The target is a glyoxalase/bleomycin resistance protein/dioxygenase from the Terrabacteria group.

Target sequence: MTDSPAPGLHLQPMVHVQQMEPAVAFYEALGATVLHGSRDGDFVMLRIGDSQLGLLAHPPNPEQNEGTVELNFDTADDLAAVQTRLAAAGVTIVAPANDTGFGQQLQVATPDGLLVKINRLEPDRYR

Starting minibinder sequence: ESMVERFKRYPGIGFLMSYDLEELAELAEEMSEGEAEEFFRRAIRHMSDRQLERFAEQLPPENREALERLRRQ

Predicted starting complex, target first:
């Protein structure tokens, strides 16, 4: 069930957890299903409803401004185009669209200073 | 805690997702040769060829050669 996302941004929060297996079981009780990753691994992507939720079994890094819950969005859109549109709308660009190990990421901030990450994941790895 | 220490404590795929390629390249420079080899093997296992080519571009010659050698194994 790994289709390309529809155009636009789609919610994909990332949550840092202490132990993966109990965390996965919790979200499965809420109705989530595992899309990617191993229940005993350090990264699991879940689907719940029409959205995705990622789990990371390591603490957030405060030097990277990571909180326990990180608001992320997934997109198939070109991130350079997304960045240009958001900057024109007055959105703070924290980190310009750049390559990551699993695709590309753009980082922005809300007016309250919350870090928001917008991901374009490599289609053959996470689709 | 340094990035190297975090990498050693949390060696899985999720750690790689938290950093851009420039940061991963800097991490590799702070590692011993054996640590960097394990890091590169993990990157090869999890990253697409496209992203590995982009990663190699961020590495200085010694680390780039090491990554490329491991990719051909």
């Amino acid at each position: 069930m790994t289709d390309s996302p529809a155009p636009g941004l789609h919610l994909q929060p990332m949550v840092h957890v202490q132990q993966m297996e109990p965390a996965v079981a919790f979200y499965e009780a809420l109705g989530a299903t595992v899309l990617h990753g191993s229940r005993d691994g350090d990264f699991v992507m879940l689907r719940i409803g029409d959205s995705q939720l990622g789990l990371l079994a390591h603490p957030p890094n405060p030097e990277q401004n990571e909180g326990t819950v990180e608001l992320n969005f997934d997109t198939a859109d070109d991130l350079a185009a997304v960045q240009t549109r958001l900057a024109a709308a007055g959105v703070t660009i924290v980190a310009p669209a750049n390559d990551t190990g699993f695709g590309q990421q753009l980082q922005v901030a809300t007016p309250d200073g919350l870090l928001v990450k917008i991901n374009r994941l490599e289609p053959d790895r996470y689709r | 805690e340094s990035m190297v220490e975090r990498f050693k404590r949390y060696p899985g795929i999720g750690f790689l997702m938290s950093y851009d390629l420039e940061e991963l390249a800097e991490l590799a420079e702070e590692m011993s040769e054996g640590e960097a080899e394990e890091f590169f093997r993990r990157a090869i296992r999890h990253m697409s060829d496209r992203q590995l080519e982009r990663f190699a571009e961020q590495l200085p010659p010694e680390n780039r050669e090491a990554l490329e050698r491991l990719r051909r194994q």

All structures and binding outcomes described here are computed predictions; none has been measured.

Step 1. What do the binder replacements F15M/D20N/H46A/R54K do to the starting design?

Result: Predicted binding is stronger, and this design becomes the parent, the best so far and the basis for further replacements. In binder helix 2, flexible M15 settles against target H58, which phenylalanine only grazed. A46 in helix 4 adds contact with target F102. N20 gives up a hydrogen bond to target N98, while K54 preserves the salt bridge to target D99. This step alone cannot apportion the credit.

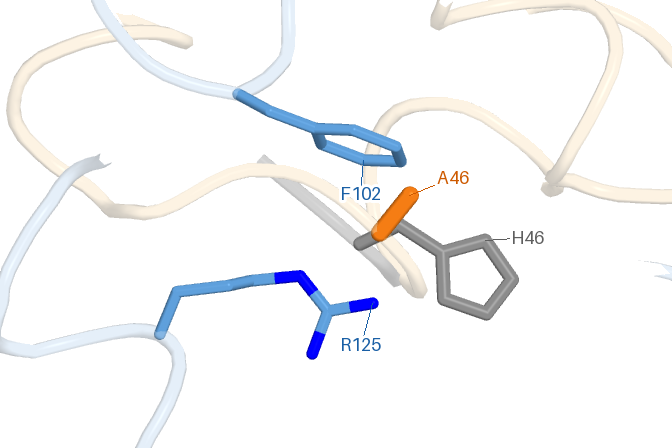
H46A beside target F102 and R125, with the old side chain in gray, the new one in orange and target residues in blue. Throughout, dashed lines are the polar contacts of just the one model drawn; the text counts only contacts that most of the models share.

Step 2. How does M47F, in the loop after binder helix 4, compare with the parent?

Result: It strengthens predicted binding and is carried forward. Methionine lay against target G101; phenylalanine reaches both G101 and F102. The ring plausibly suits this patch because glycine leaves its backbone accessible and the neighboring phenylalanine offers a nonpolar partner. Elsewhere, binder I13 gains contact with target F43.

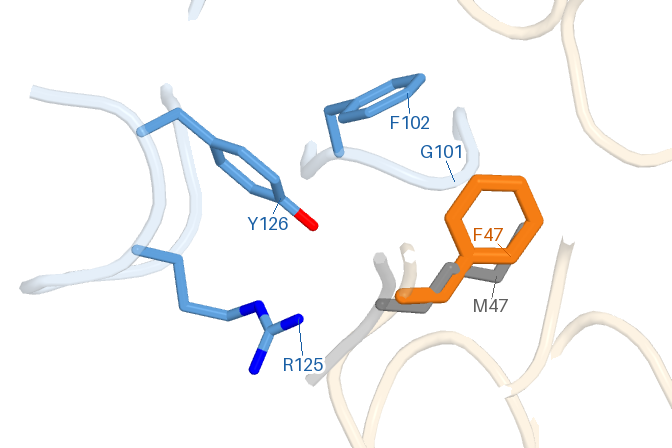
M47F with target G101, F102, R125 and Y126.

Step 3. What happens with R6K/I13M/L21Y/Q51N?

Result: Predicted binding is much weaker, so the parent stays. Binder K6 loses arginine's hydrogen bonds to the backbone of target P59 and P60, M13 leaves target F43, and Y21 loses the backbone pairing with target D99. The shorter N51 bonds to target G101 and R125 in place of D99, T100 and G103. Any of these changes could contribute.

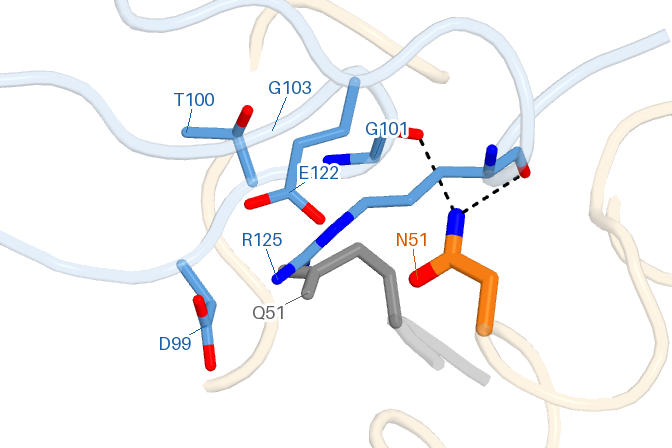
Q51N among target D99, T100, G101, G103, E122 and R125.

Step 4. What is the effect of L21F alone, in binder helix 3?

Result: The variant is predicted to bind more weakly and is set aside. Phenylalanine keeps leucine's backbone hydrogen bond to target D99 and its contacts with D99 and T100. The losses appear in helix 2, where binder I13 and M17 leave target F43 and binder L16 leaves target F102. The larger ring may shift how the binder sits.

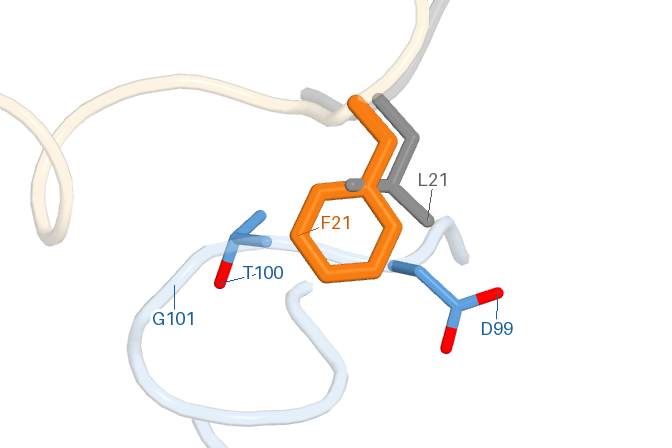
L21F next to target D99, T100 and G101.

Step 5. How does the design fare with I13L/M17H/E23D/F47M?

Result: Binding is predicted to be far weaker, and none of these is kept. Binder L13 and the more polar H17 both lose contact with target F43. M47 only brushes the target where phenylalanine covered its G101 and F102. Binder position 23 had little contact to lose. Poorer packing around the target's aromatic rings is a likely cause, though no replacement is isolated.

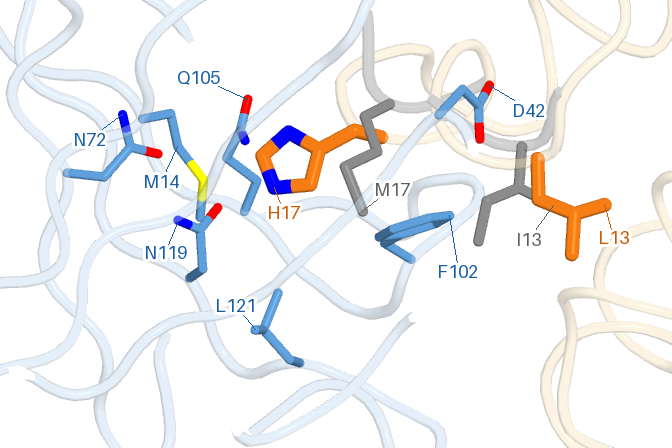
M17H and I13L with nearby target residues, including M14, D42 and F102.

Step 6. What follows from A46E/R50E/Q51E/K54Q, in binder helices 4 and 5?

Result: Predicted binding weakens sharply, and the parent stands. The variant has no reliable modelled placement, so only the old contacts offer clues. Binder R50 and K54 formed salt bridges with target E122 and D99, respectively. Removing those positive charges and adding glutamates probably makes this face repel the acidic patch.

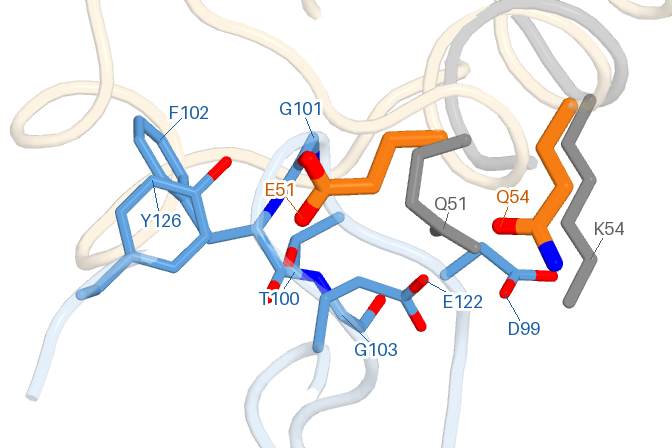
Q51E and K54Q laid onto the parent's pose, near target residues including D99, T100 and E122.

Step 7. Does R6Y, in binder helix 1, change predicted binding?

Result: Predicted binding is weaker, so R6 remains. Arginine hydrogen-bonded to the backbone of target P59 and P60 and rested against N61. Tyrosine touches and bonds to target P59 alone. A long, positively charged hydrogen-bond donor may serve this target loop better than a rigid ring.

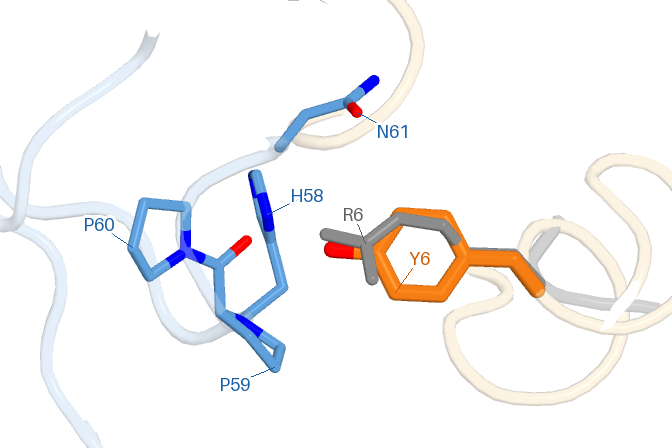
R6Y alongside target H58, P59, P60 and N61.

Step 8. What does L21E do?

Result: It leaves predicted binding much weaker and is dropped. Leucine lay against target D99 and T100, whereas the glutamate variant cannot be placed with confidence. A likely explanation is that it trades nonpolar packing for a negative charge beside the target's aspartate.

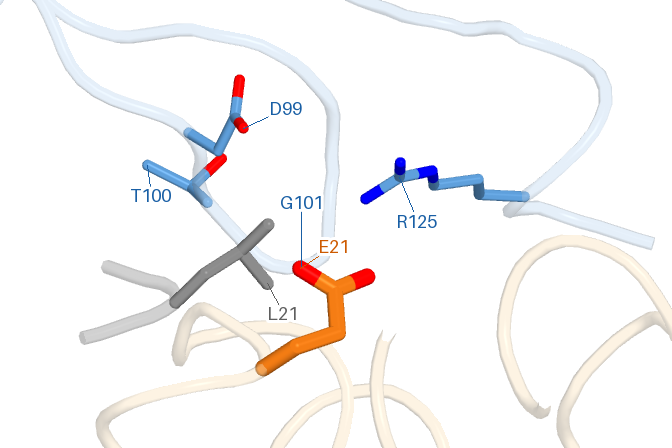
L21E with target D99, T100, G101 and R125.

Step 9. How does I13E/M15Q/S18D/Y19E, in and just after binder helix 2, affect the design?

Result: Much weaker binding is predicted, with no dependable bound arrangement, and the parent is retained. In the parent, I13 meets target F43, M15 meets target H58, S18 bonds to target E66 and Y19 bonds to target N61. The replacements remove nonpolar surface and probably bring unwelcome negative charge near target D42 and E66.

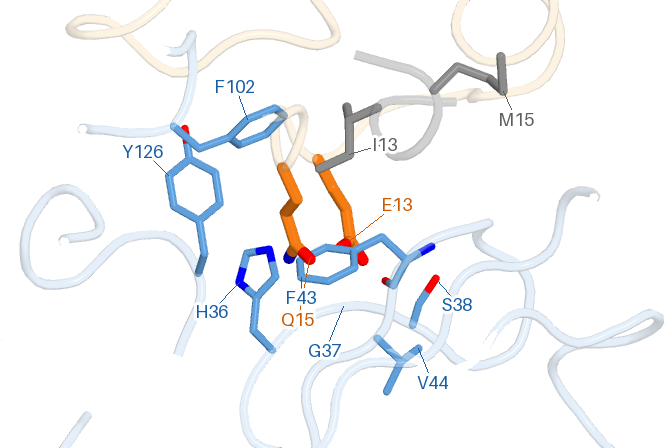
I13E and M15Q overlaid on the parent's pose, with target residues including F43, V44 and F102.

Step 10. What comes of Y10I, in the loop before binder helix 2?

Result: This replacement weakens predicted binding and is not kept. Tyrosine rested on target H58 and P59; isoleucine touches target N61 instead. Binder G14 also loses its backbone hydrogen bond to target D42. The broad aromatic ring may help position the start of helix 2 in a way that a smaller, branched side chain cannot.

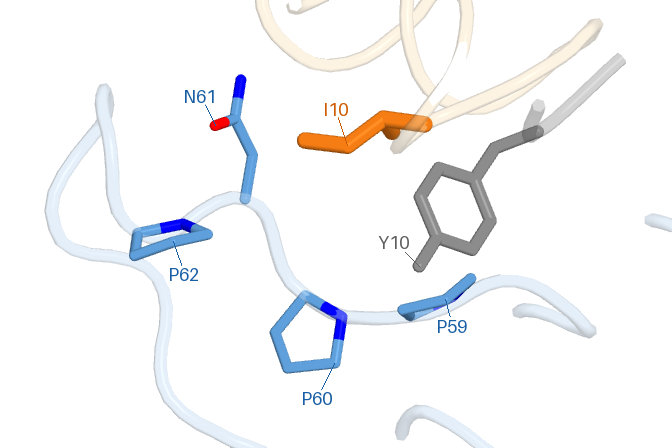
Y10I near target P59, P60, N61 and P62, with the parent laid onto the new pose.

Step 11. How does Q51R, in binder helix 5, compare with the parent?

Result: Predicted binding is stronger, and R51 joins the parent. Arginine keeps glutamine's hydrogen bonds to the backbone of target T100 and G103, forms salt bridges with target D99 and E122, and adds contact with target F102. Its length and positive charge appear well matched to a site where acidic side chains flank accessible backbone.

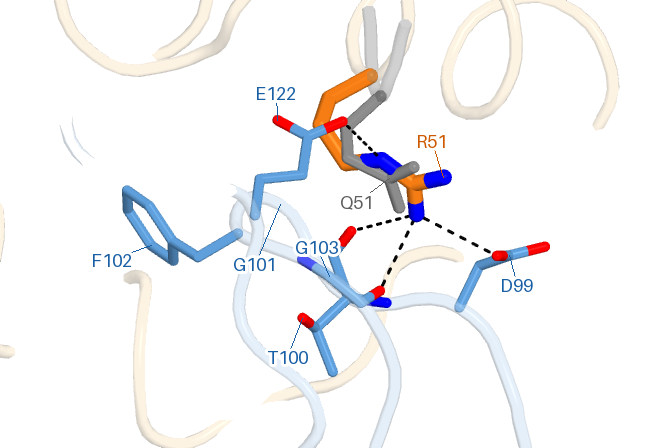
Q51R among target D99, T100, G101, F102, G103 and E122.

Step 12. What is the effect of G14K/M15S/A46V/S48H?

Result: The combination is far weaker in predicted binding and is discarded; its position on the target is uncertain. In the parent, the G14 backbone bonds to target D42 and H58, a close approach that may leave no room for lysine. Also at risk are binder M15's packing against target H58 and N61, A46's contact with target F102, and S48's hydrogen bond to target E122.

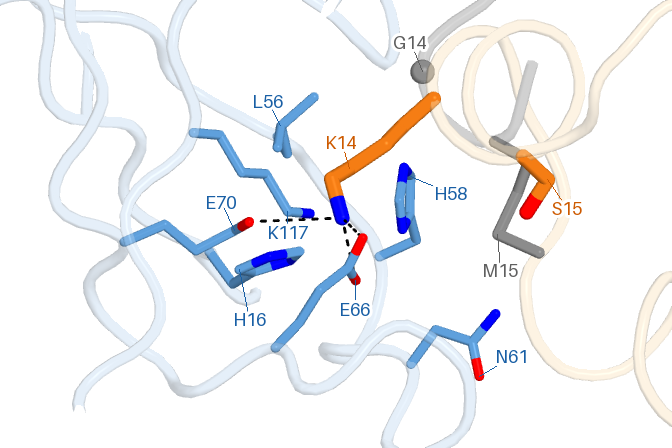
G14K and M15S with surrounding target residues, including L56, H58, N61 and E66.

Step 13. What happens when M15F restores the starting residue at that position?

Result: Predicted binding becomes much weaker, so M15 stays. Methionine fits against target H58 and N61, while phenylalanine only skims target D42 and H58. Binder S18 also loses its hydrogen bond to target N61. This isolates the value of M15 in the current parent and suggests that a flexible chain fits here better than a ring.

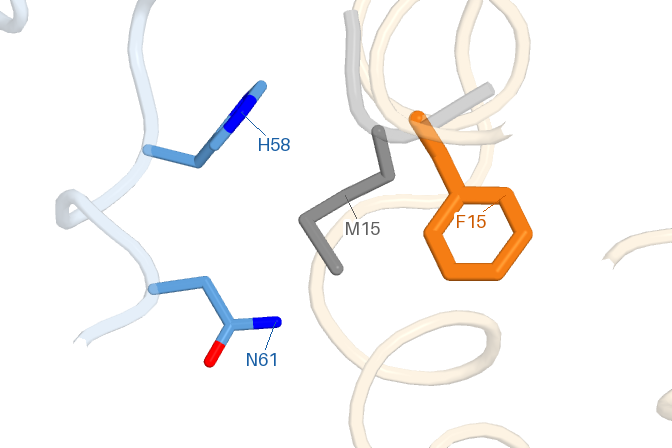
M15F beside target H58 and N61.

Step 14. How does the design respond to L21W?

Result: It is predicted to bind far more weakly, and leucine is retained. Tryptophan preserves the contacts with target D99, T100 and G101, so the local picture does not explain the drop. Binder R50, R51 and K54 each lose some packing. As with L21F, extra bulk may disturb other parts of the interface.

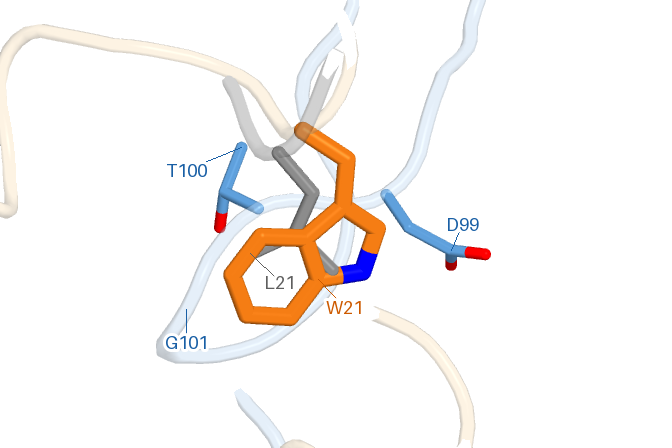
L21W next to target D99, T100 and G101.

Step 15. What does L16M, in binder helix 2, do?

Result: Predicted binding is much weaker, leaving the parent unchanged. Leucine sits against target F102, which methionine hardly reaches. Binder R6 also loses a salt bridge with target E63. Both side chains are nonpolar and similar in size, so leucine's branched shape is probably what matters.

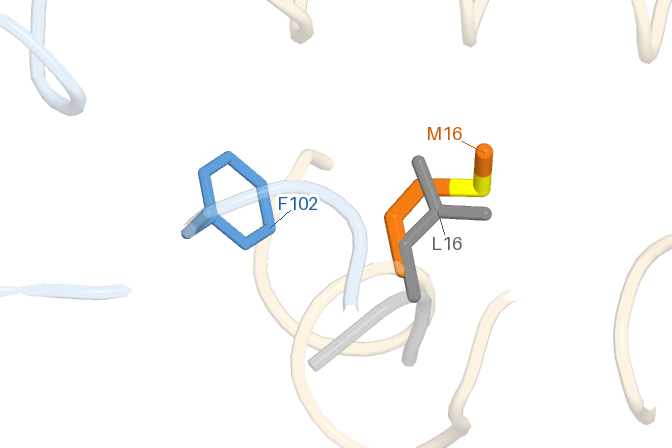
L16M beside target F102.

Step 16. How does I13V, at the start of the same helix, fare?

Result: Weaker binding is predicted, and I13 stays. Valine keeps the backbone hydrogen bond to target D42 and the contact with target F102, but loses target F43. Being one carbon smaller than isoleucine, it seems too short to span both rings.

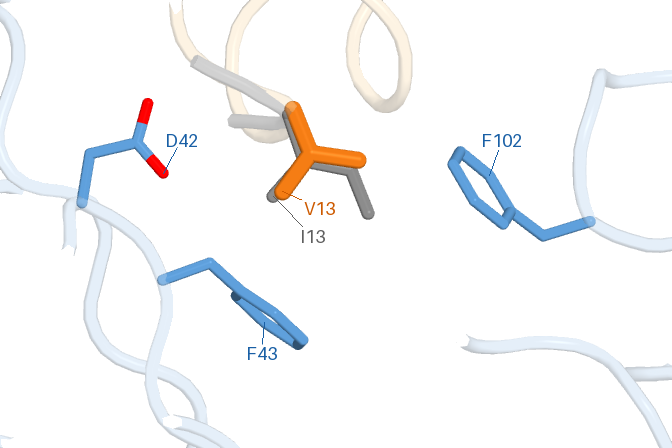
I13V with target D42, F43 and F102.

Step 17. What follows from I13E/S18D/Y19P/R51T?

Result: These replacements make predicted binding far weaker and are not adopted. No trustworthy complex emerges. Judging from the parent, E13 puts charge against target F43 and F102, D18 faces acidic target E66, and P19 removes the ring lying along target N61, E63 and Q64. Short, neutral T51 cannot reproduce arginine's salt bridges. Their separate effects are unknown.

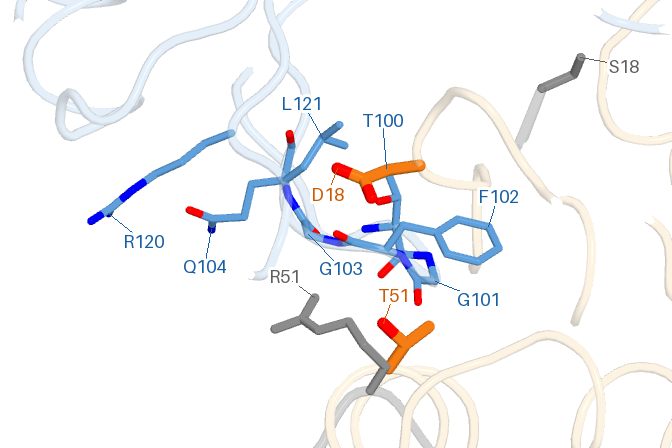
R51T and S18D laid onto the parent's pose, with target residues including T100, G101, F102 and G103.

Step 18. What is the effect of Y19W, in the loop after binder helix 2?

Result: Predicted binding weakens greatly, and Y19 is kept. Tyrosine hydrogen-bonds to target N61 and E63 and lies against them and Q64. Tryptophan makes only glancing contacts, and neighboring binder S18 loses its bonds to target N61 and E66. The site appears to favor tyrosine's size and hydroxyl over a larger ring system.

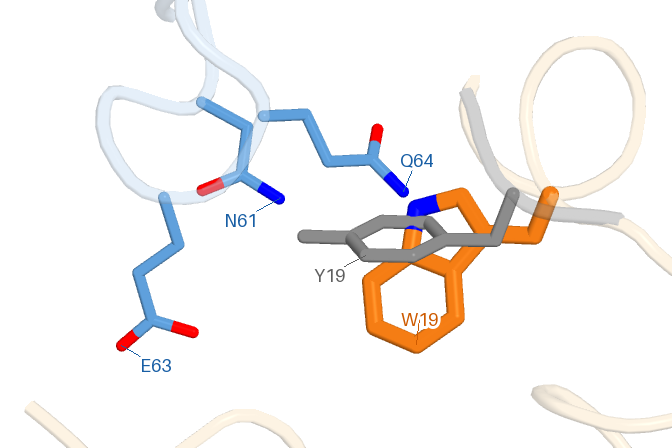
Y19W near target N61, E63 and Q64.

The best design overall comes from step 11. It carries F15M/D20N/H46A/M47F/Q51R/R54K, and its predicted binding is much stronger than that of the starting design, with a confidently modelled interface.

Final sequence: ESMVERFKRYPGIGMLMSYNLEELAELAEEMSEGEAEEFFRRAIRAFSDRRLEKFAEQLPPENREALERLRRQ

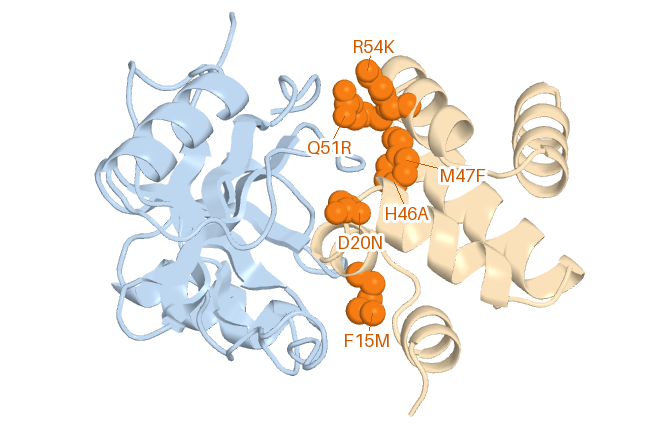
The whole final complex, with the target in pale blue, the binder in pale orange and side chains that differ from the start as orange spheres.

Against this target, the predictions favor closely fitted nonpolar side chains around its F43 and F102. Binder I13 and M17 span both rings, while L16, A46 and F47 gather at target F102. Binder position 15 does best with flexible methionine against target H58 and N61, and position 21 with leucine along target D99 to G101.

Around that center, the predictions favor positive charge and hydrogen bonds. Binder R51 links target D99 and E122, supported by binder R50, and binder R6 pairs with target E63. Tyrosines at binder positions 10 and 19 line the target loop from H58 to Q64. Small G14 and S18 supply close hydrogen bonds, though neither is varied on its own.

The changes to avoid, by these predictions, are acidic side chains facing the target's acidic loops, aromatic bulk at binder positions 15 and 21, and loss of the arginine at 6 or the tyrosine at 10. Even the conservative replacements I13V, L16M and Y19W weaken predicted binding, so these positions appear to need a matching shape as well as matching chemistry.